Q: How does a nanobody grip a site where methionines, isoleucines and aromatic rings lie among charged side chains? That is the problem posed by this target, a bacterial putative zinc ribbon domain-containing protein.

The target sequence is: MPKGPFCQSCGMPLNKPEDFGTDEKGLHINDYCQYCYKDGQFTEPKITKEQMIEKVSPMIAEKMGMSAQEAKKITEDSVPNLKRWSDQCCGHCG

The starting nanobody is: QVQLQESGGGLVQAGGSLRLSCAASGITLGTAFAAWYRQTPGKQRERIAIISKFNPTLYVDSVKGRFTISRDDAKNTMYLQMNSLIPEDTAVYYCNLAQVYFDSKREFWGRGTQVTVSS

Folding the sequences together gives this model.
């Protein structure tokens, strides 16, 4: 899987400097977007992989004008492969 | 600045094939939904095929089994292979990239390429 310029939490693209999240000193980081990571912290540190799918899927359906089923399939095929979720090795991640 | 350049359109006999290409610059294809749209005069553009970086590909029913969307990330180019063409496929075909965020969408369009299918 290419380590692309996309958020490793939610899959949003990272194209311009303002798309990137920030560390505790306000410097941009490479892995996460502004919506997921700010000031050195995840904005939603307790959200689960499944909850992220449920958050992203309706947004994709709306923005791309596709059915809820189509958007969910795309999201289920993408989110679990992102670094935040695929590096899990224990049962209390989330 | 983002530019999308379609190529491969033209005149083809019914039953024939064409391959459309969309070369992107100023944007990495893998960060976007990549889609082909088509438009006939007097109608709104219709998305006929879409691909994301992870799959799946999605198609409208009228082109399923005949058209295949694909992507070459090394060339930053997407393709539409069109087989078994029929006169109803005659349209201007547009390349589209969409970067989707929680509160916005950045969308980019090519200029279009004419496909004409004669019987």
């Amino acid at each position: 899987m290419p380590k692309g310029p996309f958020c490793q939490s939610c899959g949003m693209p990272l194209n311009k400097p303002e798309d990137f999240g920030t560390d505790e000193k306000g410097l941009h980081i490479n892995d996460y977007c502004q919506y997921c990571y700010k000031d050195g912290q995840f904005t939603e540190p307790k959200i689960t992989k499944e909850q992220m799918i449920e958050k992203v899927s309706p947004m994709i359906a709306e923005k791309m004008g596709m059915s809820a089923q189509e958007a969910k399939k795309i999201t289920e095929d993408s989110v679990p492969n992102l670094k935040r979720w695929s590096d899990q090795c224990c049962g209390h991640c989330g | 600045q983002v530019q999308l350049q379609e190529s491969g359109g033209g005149l083809v006999q019914a039953g024939g094939s064409l391959r459309l290409s969309c070369a992107a610059s100023g944007i990495t294809l893998g960060t976007a939904f990549a889609a082909w749209y088509r438009q006939t005069p007097g109608k709104q553009r219709e998305r006929i095929a879409i691909i994301s970086k992870f799959n799946p590909t999605l198609y409208v029913d009228s082109v399923k089994g005949r058209f295949t969307i694909s992507r070459d990330d090394a060339k930053n180019t997407m393709y539409l292979q069109m087989n078994s063409l029929i006169p109803e496929d005659t349209a201007v075909y547009y390349c589209n990239l969409a970067q989707v965020y929680f509160d916005s969408k950045r969308e980019f369009w090519g200029r279009g390429t004419q496909v004409t299918v004669s019987s």

A: It has to cover greasy surface across helices and loops while leaving nearby charges access to water or a partner. All structures and binding outcomes here are computed from modeled complexes, not measured. Numbering runs sequentially along each chain, not by an antibody scheme. Each variant is built on the best design so far, the parent sequence.

Q: Does the variant with L58Y and R106P bind less well than the starting nanobody?

A: Yes, it is predicted to bind far less well. In the parent, framework Leu58 rests against the target's Met66, Glu70 and Ile74, while CDR3 Arg106 forms a salt bridge with target Asp19, close to the like charge of Lys16. The variant has no reliable modeled placement, so its contacts cannot explain the loss. Proline removes a charge and restricts the loop, and tyrosine adds bulk, but neither can be singled out. Both are dropped.

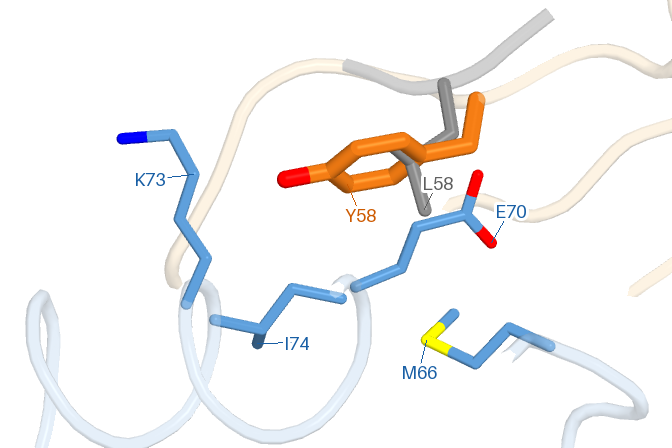
L58Y is shown beside target Met66, Glu70, Lys73 and Ile74, with the old side chain gray, the new one orange and target residues blue. Dashes in these pictures mark polar contacts in a single prediction; the description keeps to bonds found in a majority of the models.

Q: Is binding increased, decreased or unchanged by F102S?

A: Decreased, in the prediction. Phe102 in CDR3 lies against the target's Cys10, Met12, Tyr35, Lys55, Val56 and Met59. Serine only grazes that area, and binder Asp103 loses its hydrogen bond to target Tyr35. This largely nonpolar patch seems to need a big ring, so phenylalanine stays.

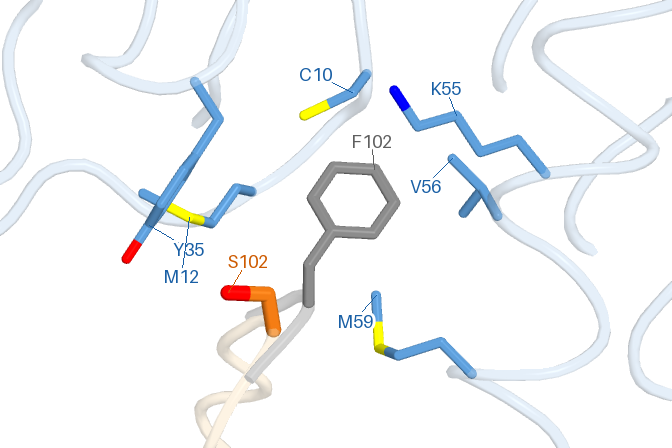
F102S is shown with target Cys10, Met12, Tyr35, Lys55, Val56 and Met59.

Q: Suppose I say K53M would impair recognition of the target. True?

A: Not true; predicted recognition improves. Lys53 in CDR2 leans on target Phe6. Methionine only brushes Phe6 and Gly11, while the binder's neighboring Phe54 gains contact with Gly11. The benefit may come from removing a charge beside a nonpolar ring. K53M joins the parent sequence.

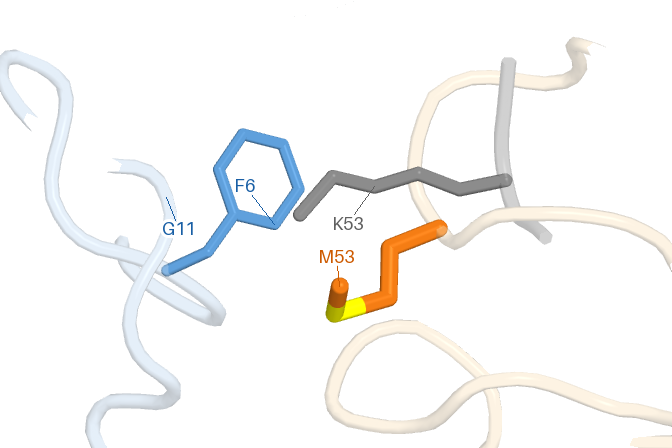
K53M is shown with target Phe6 and Gly11.

Q: Does the P56L variant bind less well than that parent?

A: No, it is predicted to bind better. Pro56 in CDR2 touches target Asp77, whereas leucine also reaches Lys73 and Ile74. Covering more of this helix plausibly outweighs the loss of binder Phe54's contact with target Gly11. P56L is carried forward.

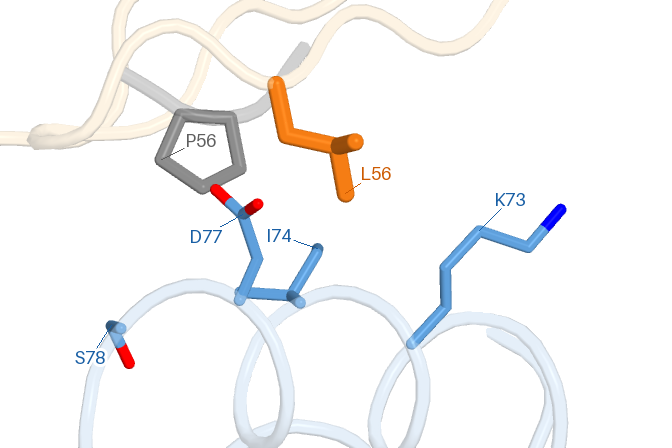
P56L is shown with target Lys73, Ile74, Asp77 and Ser78.

Q: How would you classify the effect of L56V with Y101F?

A: As a decrease in predicted binding. The binder's shorter valine keeps target Ile74 and Asp77 but loses Lys73. In CDR3, Tyr101 touches target Met12 and Pro13, while phenylalanine keeps only Pro13. Either loss could matter, and neither change is kept.

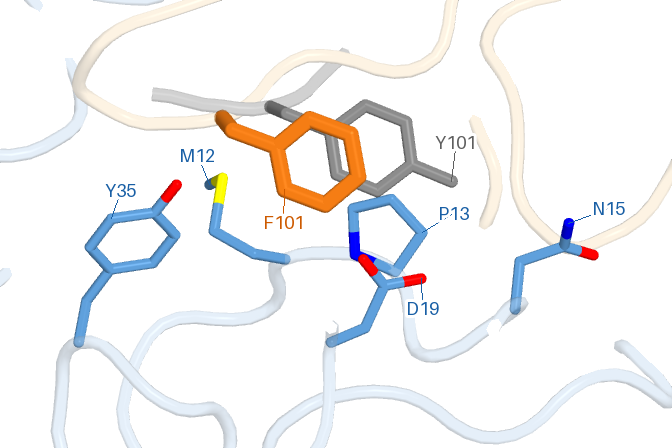
Y101F is shown with target Met12, Pro13, Asn15, Asp19 and Tyr35.

Q: K105P would impair recognition. Is that true?

A: True, and the predicted loss is large. Lys105 in CDR3 lies along target Lys63 and hydrogen-bonds to its backbone. Proline loses that bond and hardly reaches Lys63. Other contacts shift too: despite some gains, binder Val100 leaves target Met59, and binder Phe102 leaves target Val56. Proline's rigid backbone, which lacks an amide hydrogen, may reshape the loop. Lys105 stays.

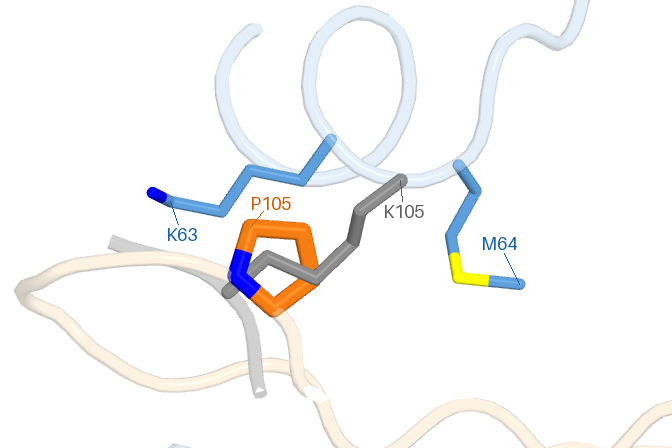
K105P is shown with target Lys63 and Met64.

Q: Does F33V make the nanobody bind less well?

A: Yes, less well by prediction. Phe33 in CDR1 spans the target's Ile60, Met64 and Ile74, while valine reaches only Met64. Being hydrophobic is apparently not enough without the reach to bridge these helical residues. The parent keeps Phe33.

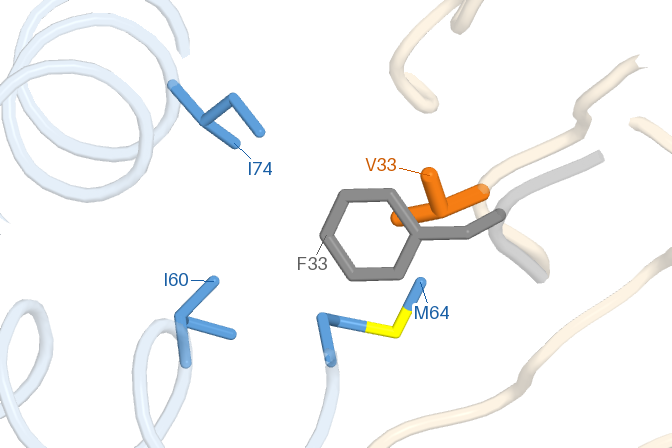
F33V is shown with target Ile60, Met64 and Ile74.

Q: And M53A: increased, decreased or unchanged?

A: Predicted binding is about unchanged. In the parent's model, binder Met53 only skims target Pro2 and Gly11, and alanine sits against Phe6. This suggests that the earlier gain owes more to losing lysine than to acquiring methionine. The parent retains Met53.

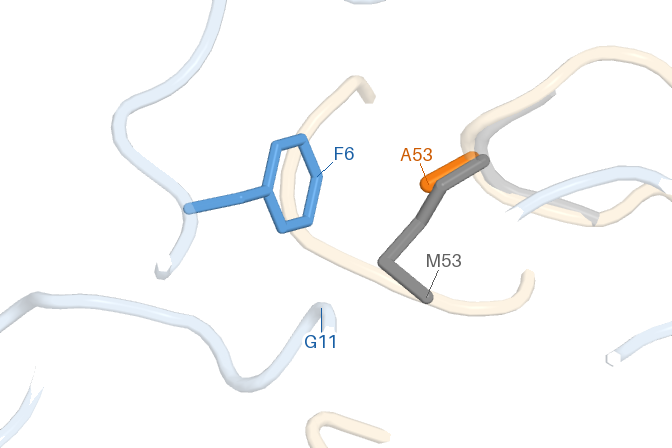
M53A is shown with target Phe6 and Gly11.

Q: Is it true that T31S with K105S would impair recognition?

A: True, recognition is expected to suffer. Binder position 31 touches target Pro5 as either threonine or serine. Binder Ser105, however, loses the hydrogen bond to target Lys63 and most of the contact with it. That echoes the proline variant and points toward position 105, although this pair does not isolate it. Both changes are discarded.

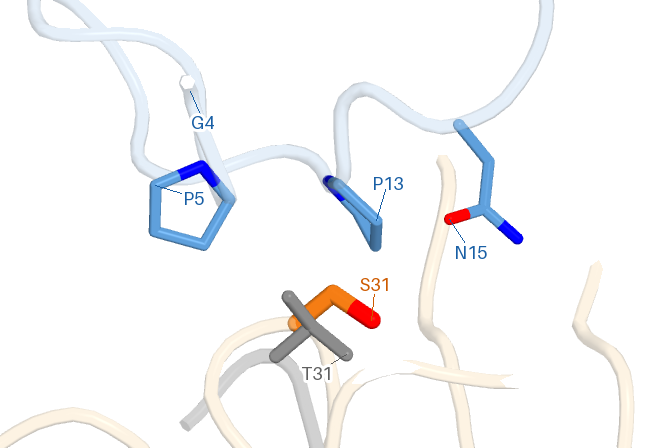
T31S is shown with target Gly4, Pro5, Pro13 and Asn15.

Q: Does the variant with F54L and L56F bind less well than the parent sequence?

A: No, it is predicted to bind about as well. Leucine at binder position 54 keeps target Phe6 and Ser78 but gives up Pro2 and Leu82. Phenylalanine at 56 meets target Lys73, Ile74 and Asp77, just as leucine does. CDR2 may tolerate both swaps, or their effects may cancel. The parent is retained.

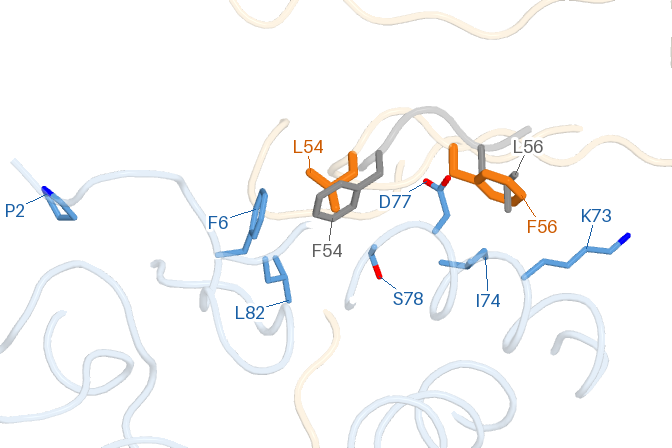
F54L and L56F are shown with target Pro2, Phe6, Lys73, Ile74, Asp77, Ser78 and Leu82.

Q: Which way, if any, does L58A move binding?

A: Predicted binding decreases. Binder Leu58 covers target Glu70 and Ile74, whereas alanine scarcely reaches Glu70. Contacts shift both ways elsewhere, including a new hydrogen bond from binder Tyr101 to the backbone of target Pro13. The framework leucine seems to provide useful cover for the helix, and it stays.

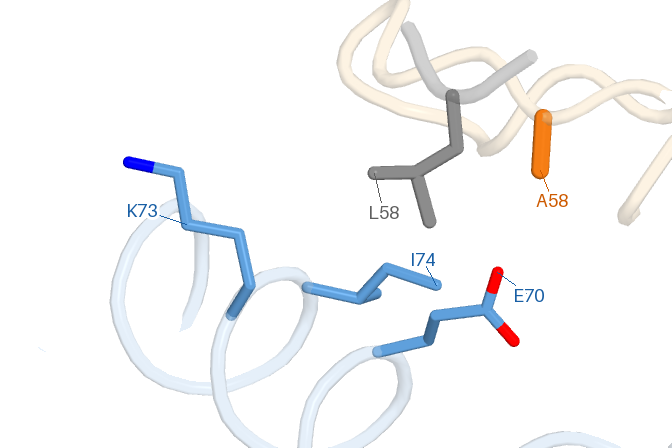
L58A is shown with target Glu70, Lys73 and Ile74.

Q: S52Y together with F102Y would impair recognition. True?

A: Not true; modeled recognition improves. Ser52 in CDR2 hardly meets target Ile74, while tyrosine settles against both Ile74 and Phe6. Binder Tyr102 occupies much the same patch as phenylalanine, gaining target Met12 and losing Val56. Meanwhile, binder Leu56 loses target Lys73 and Ile74. Filling space at 52 is an attractive explanation, but the credit belongs to the pair, and both enter the parent sequence.

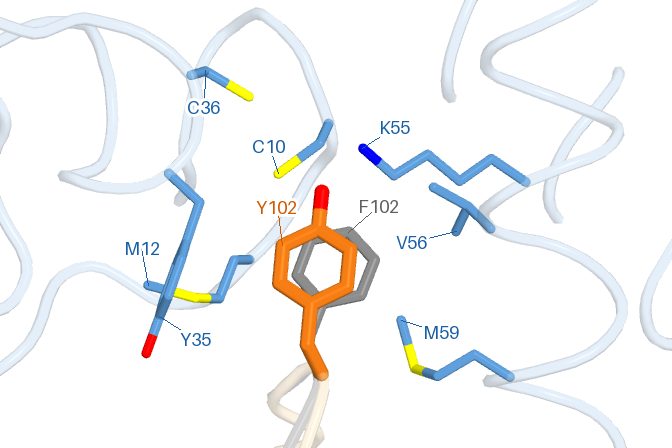
F102Y is shown with target Cys10, Met12, Tyr35, Cys36, Lys55, Val56 and Met59.

Q: Does the G30K variant bind less well?

A: No, about equally well in the prediction. Gly30 in CDR1 lightly touches target Pro5 and Phe6, and lysine lies against Pro5. Its charge can probably stay in water at the rim of the interface, adding and costing little. Gly30 remains.

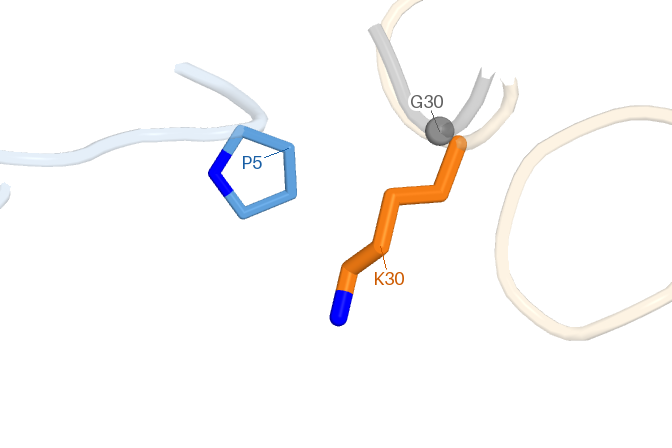
G30K is shown with target Pro5.

Q: How do you classify F33N combined with Y102F?

A: As a large decrease in predicted binding. The parent's Phe33 contacts target Ile60, Met64, Met66 and Ile74, and its Tyr102 contacts the patch around target Tyr35. No dependable arrangement emerges for the variant, so its new contacts are unknown. A small polar asparagine should suit that greasy surface poorly, consistent with F33V, but losing the hydroxyl at 102 may contribute. Neither change is adopted.

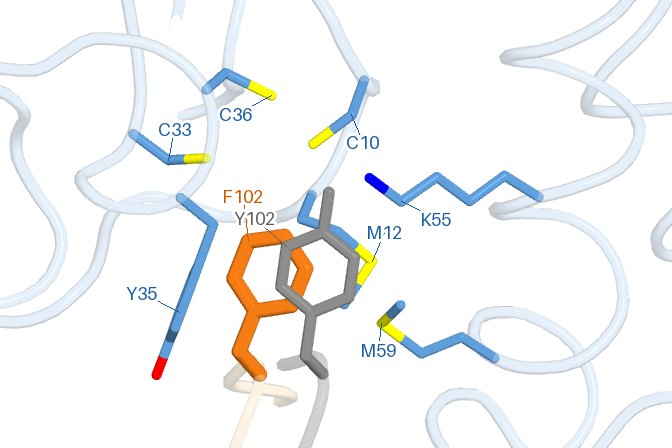
Y102F is shown with target Cys10, Met12, Cys33, Tyr35, Cys36, Lys55 and Met59.

Q: Would it be true to say that L56P with V100W impairs recognition?

A: No, recognition is predicted to improve. Val100 in CDR3 touches target Met59, Lys63 and Met64. Tryptophan gives up Lys63 but keeps both methionines and extends to the target's Cys10, Gly11, Met12, Val56 and Ile60, so its broad ring bridges loop and helix. Binder Pro56 keeps target Asp77 and trades Ser78 for Ile74.

Since leucine beats proline in the earlier comparison, tryptophan is the likelier source of the gain. Still, the surroundings of position 56 now include Tyr52, and the two changes are not separated. Both are carried forward.

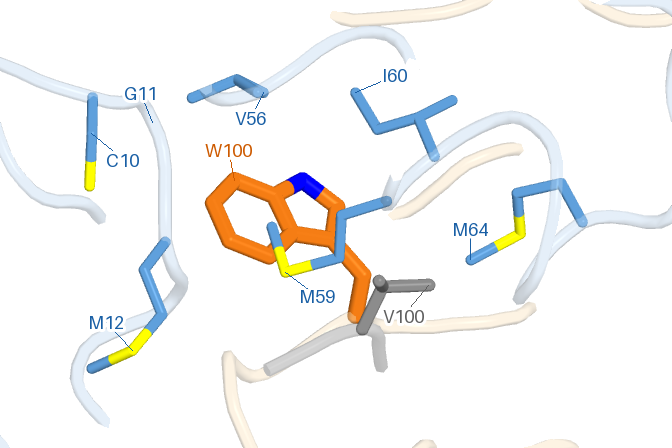
V100W is shown with target Cys10, Gly11, Met12, Val56, Met59, Ile60 and Met64.

Q: Does the variant with W100V and Y102F bind less well than this parent?

A: Yes, its predicted binding is weaker. Binder Val100 retreats to target Met59, Lys63 and Met64, and binder Phe102 loses target Met12. Hydrogen bonds also disappear, from binder Arg47 to target Gly65 and from the backbones of binder Tyr101 and Ser104 to target Lys63. This fits an anchoring role for tryptophan, though the hydroxyl's share remains unresolved. The parent stands.

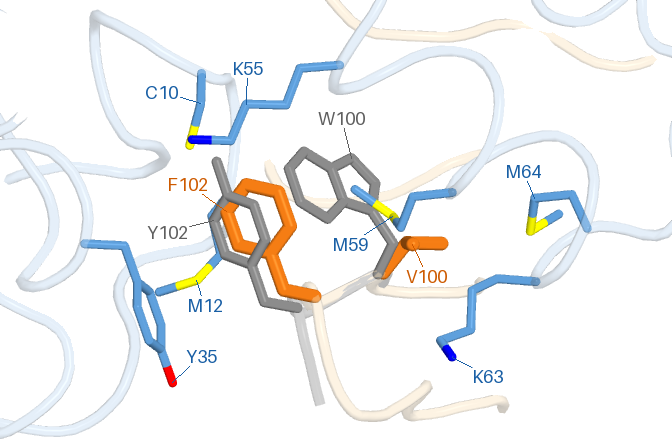
W100V and Y102F are shown with target Cys10, Met12, Tyr35, Lys55, Met59, Lys63 and Met64.

Q: Which design comes out best overall?

A: The one carrying S52Y, K53M, V100W and F102Y, with position 56 back at its original proline. It is predicted to bind far better than the start, and its interface is modeled with confidence.

Its sequence is: QVQLQESGGGLVQAGGSLRLSCAASGITLGTAFAAWYRQTPGKQRERIAIIYMFNPTLYVDSVKGRFTISRDDAKNTMYLQMNSLIPEDTAVYYCNLAQWYYDSKREFWGRGTQVTVSS

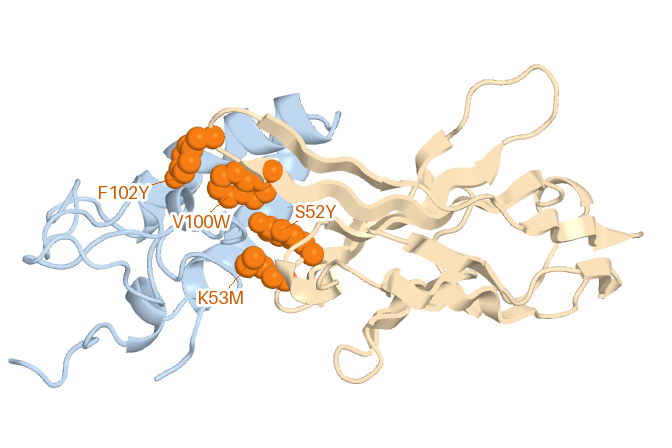
The whole final complex is shown with the target pale blue, the binder pale orange and side chains that differ from the start as orange spheres.

Q: What does this target want from a binder?

A: The predictions favor large aromatic side chains in CDR3: Trp100 between the target's Cys10 to Met12 loop and its Met59 helix, and Tyr102 beside target Tyr35. They also favor broad cover around target Ile74 from the binder's Phe33, Leu58 and probably Tyr52. The gains from Trp100, Tyr102 and Tyr52 all come from paired changes, so their individual worth is less certain.

On the polar side, the favored design keeps Lys105 and Arg47 hydrogen-bonded to the target backbone from Lys63 to Gly65, though Arg47 is never varied. Binder position 53 does better uncharged, with methionine and alanine about equal, while 54 and 56 accept more than one nonpolar arrangement.

The predictions argue against shrinking binder residues 33, 58 or 102, leaving lysine at 53, or replacing Lys105 with a residue that loses its hold on target Lys63, especially proline.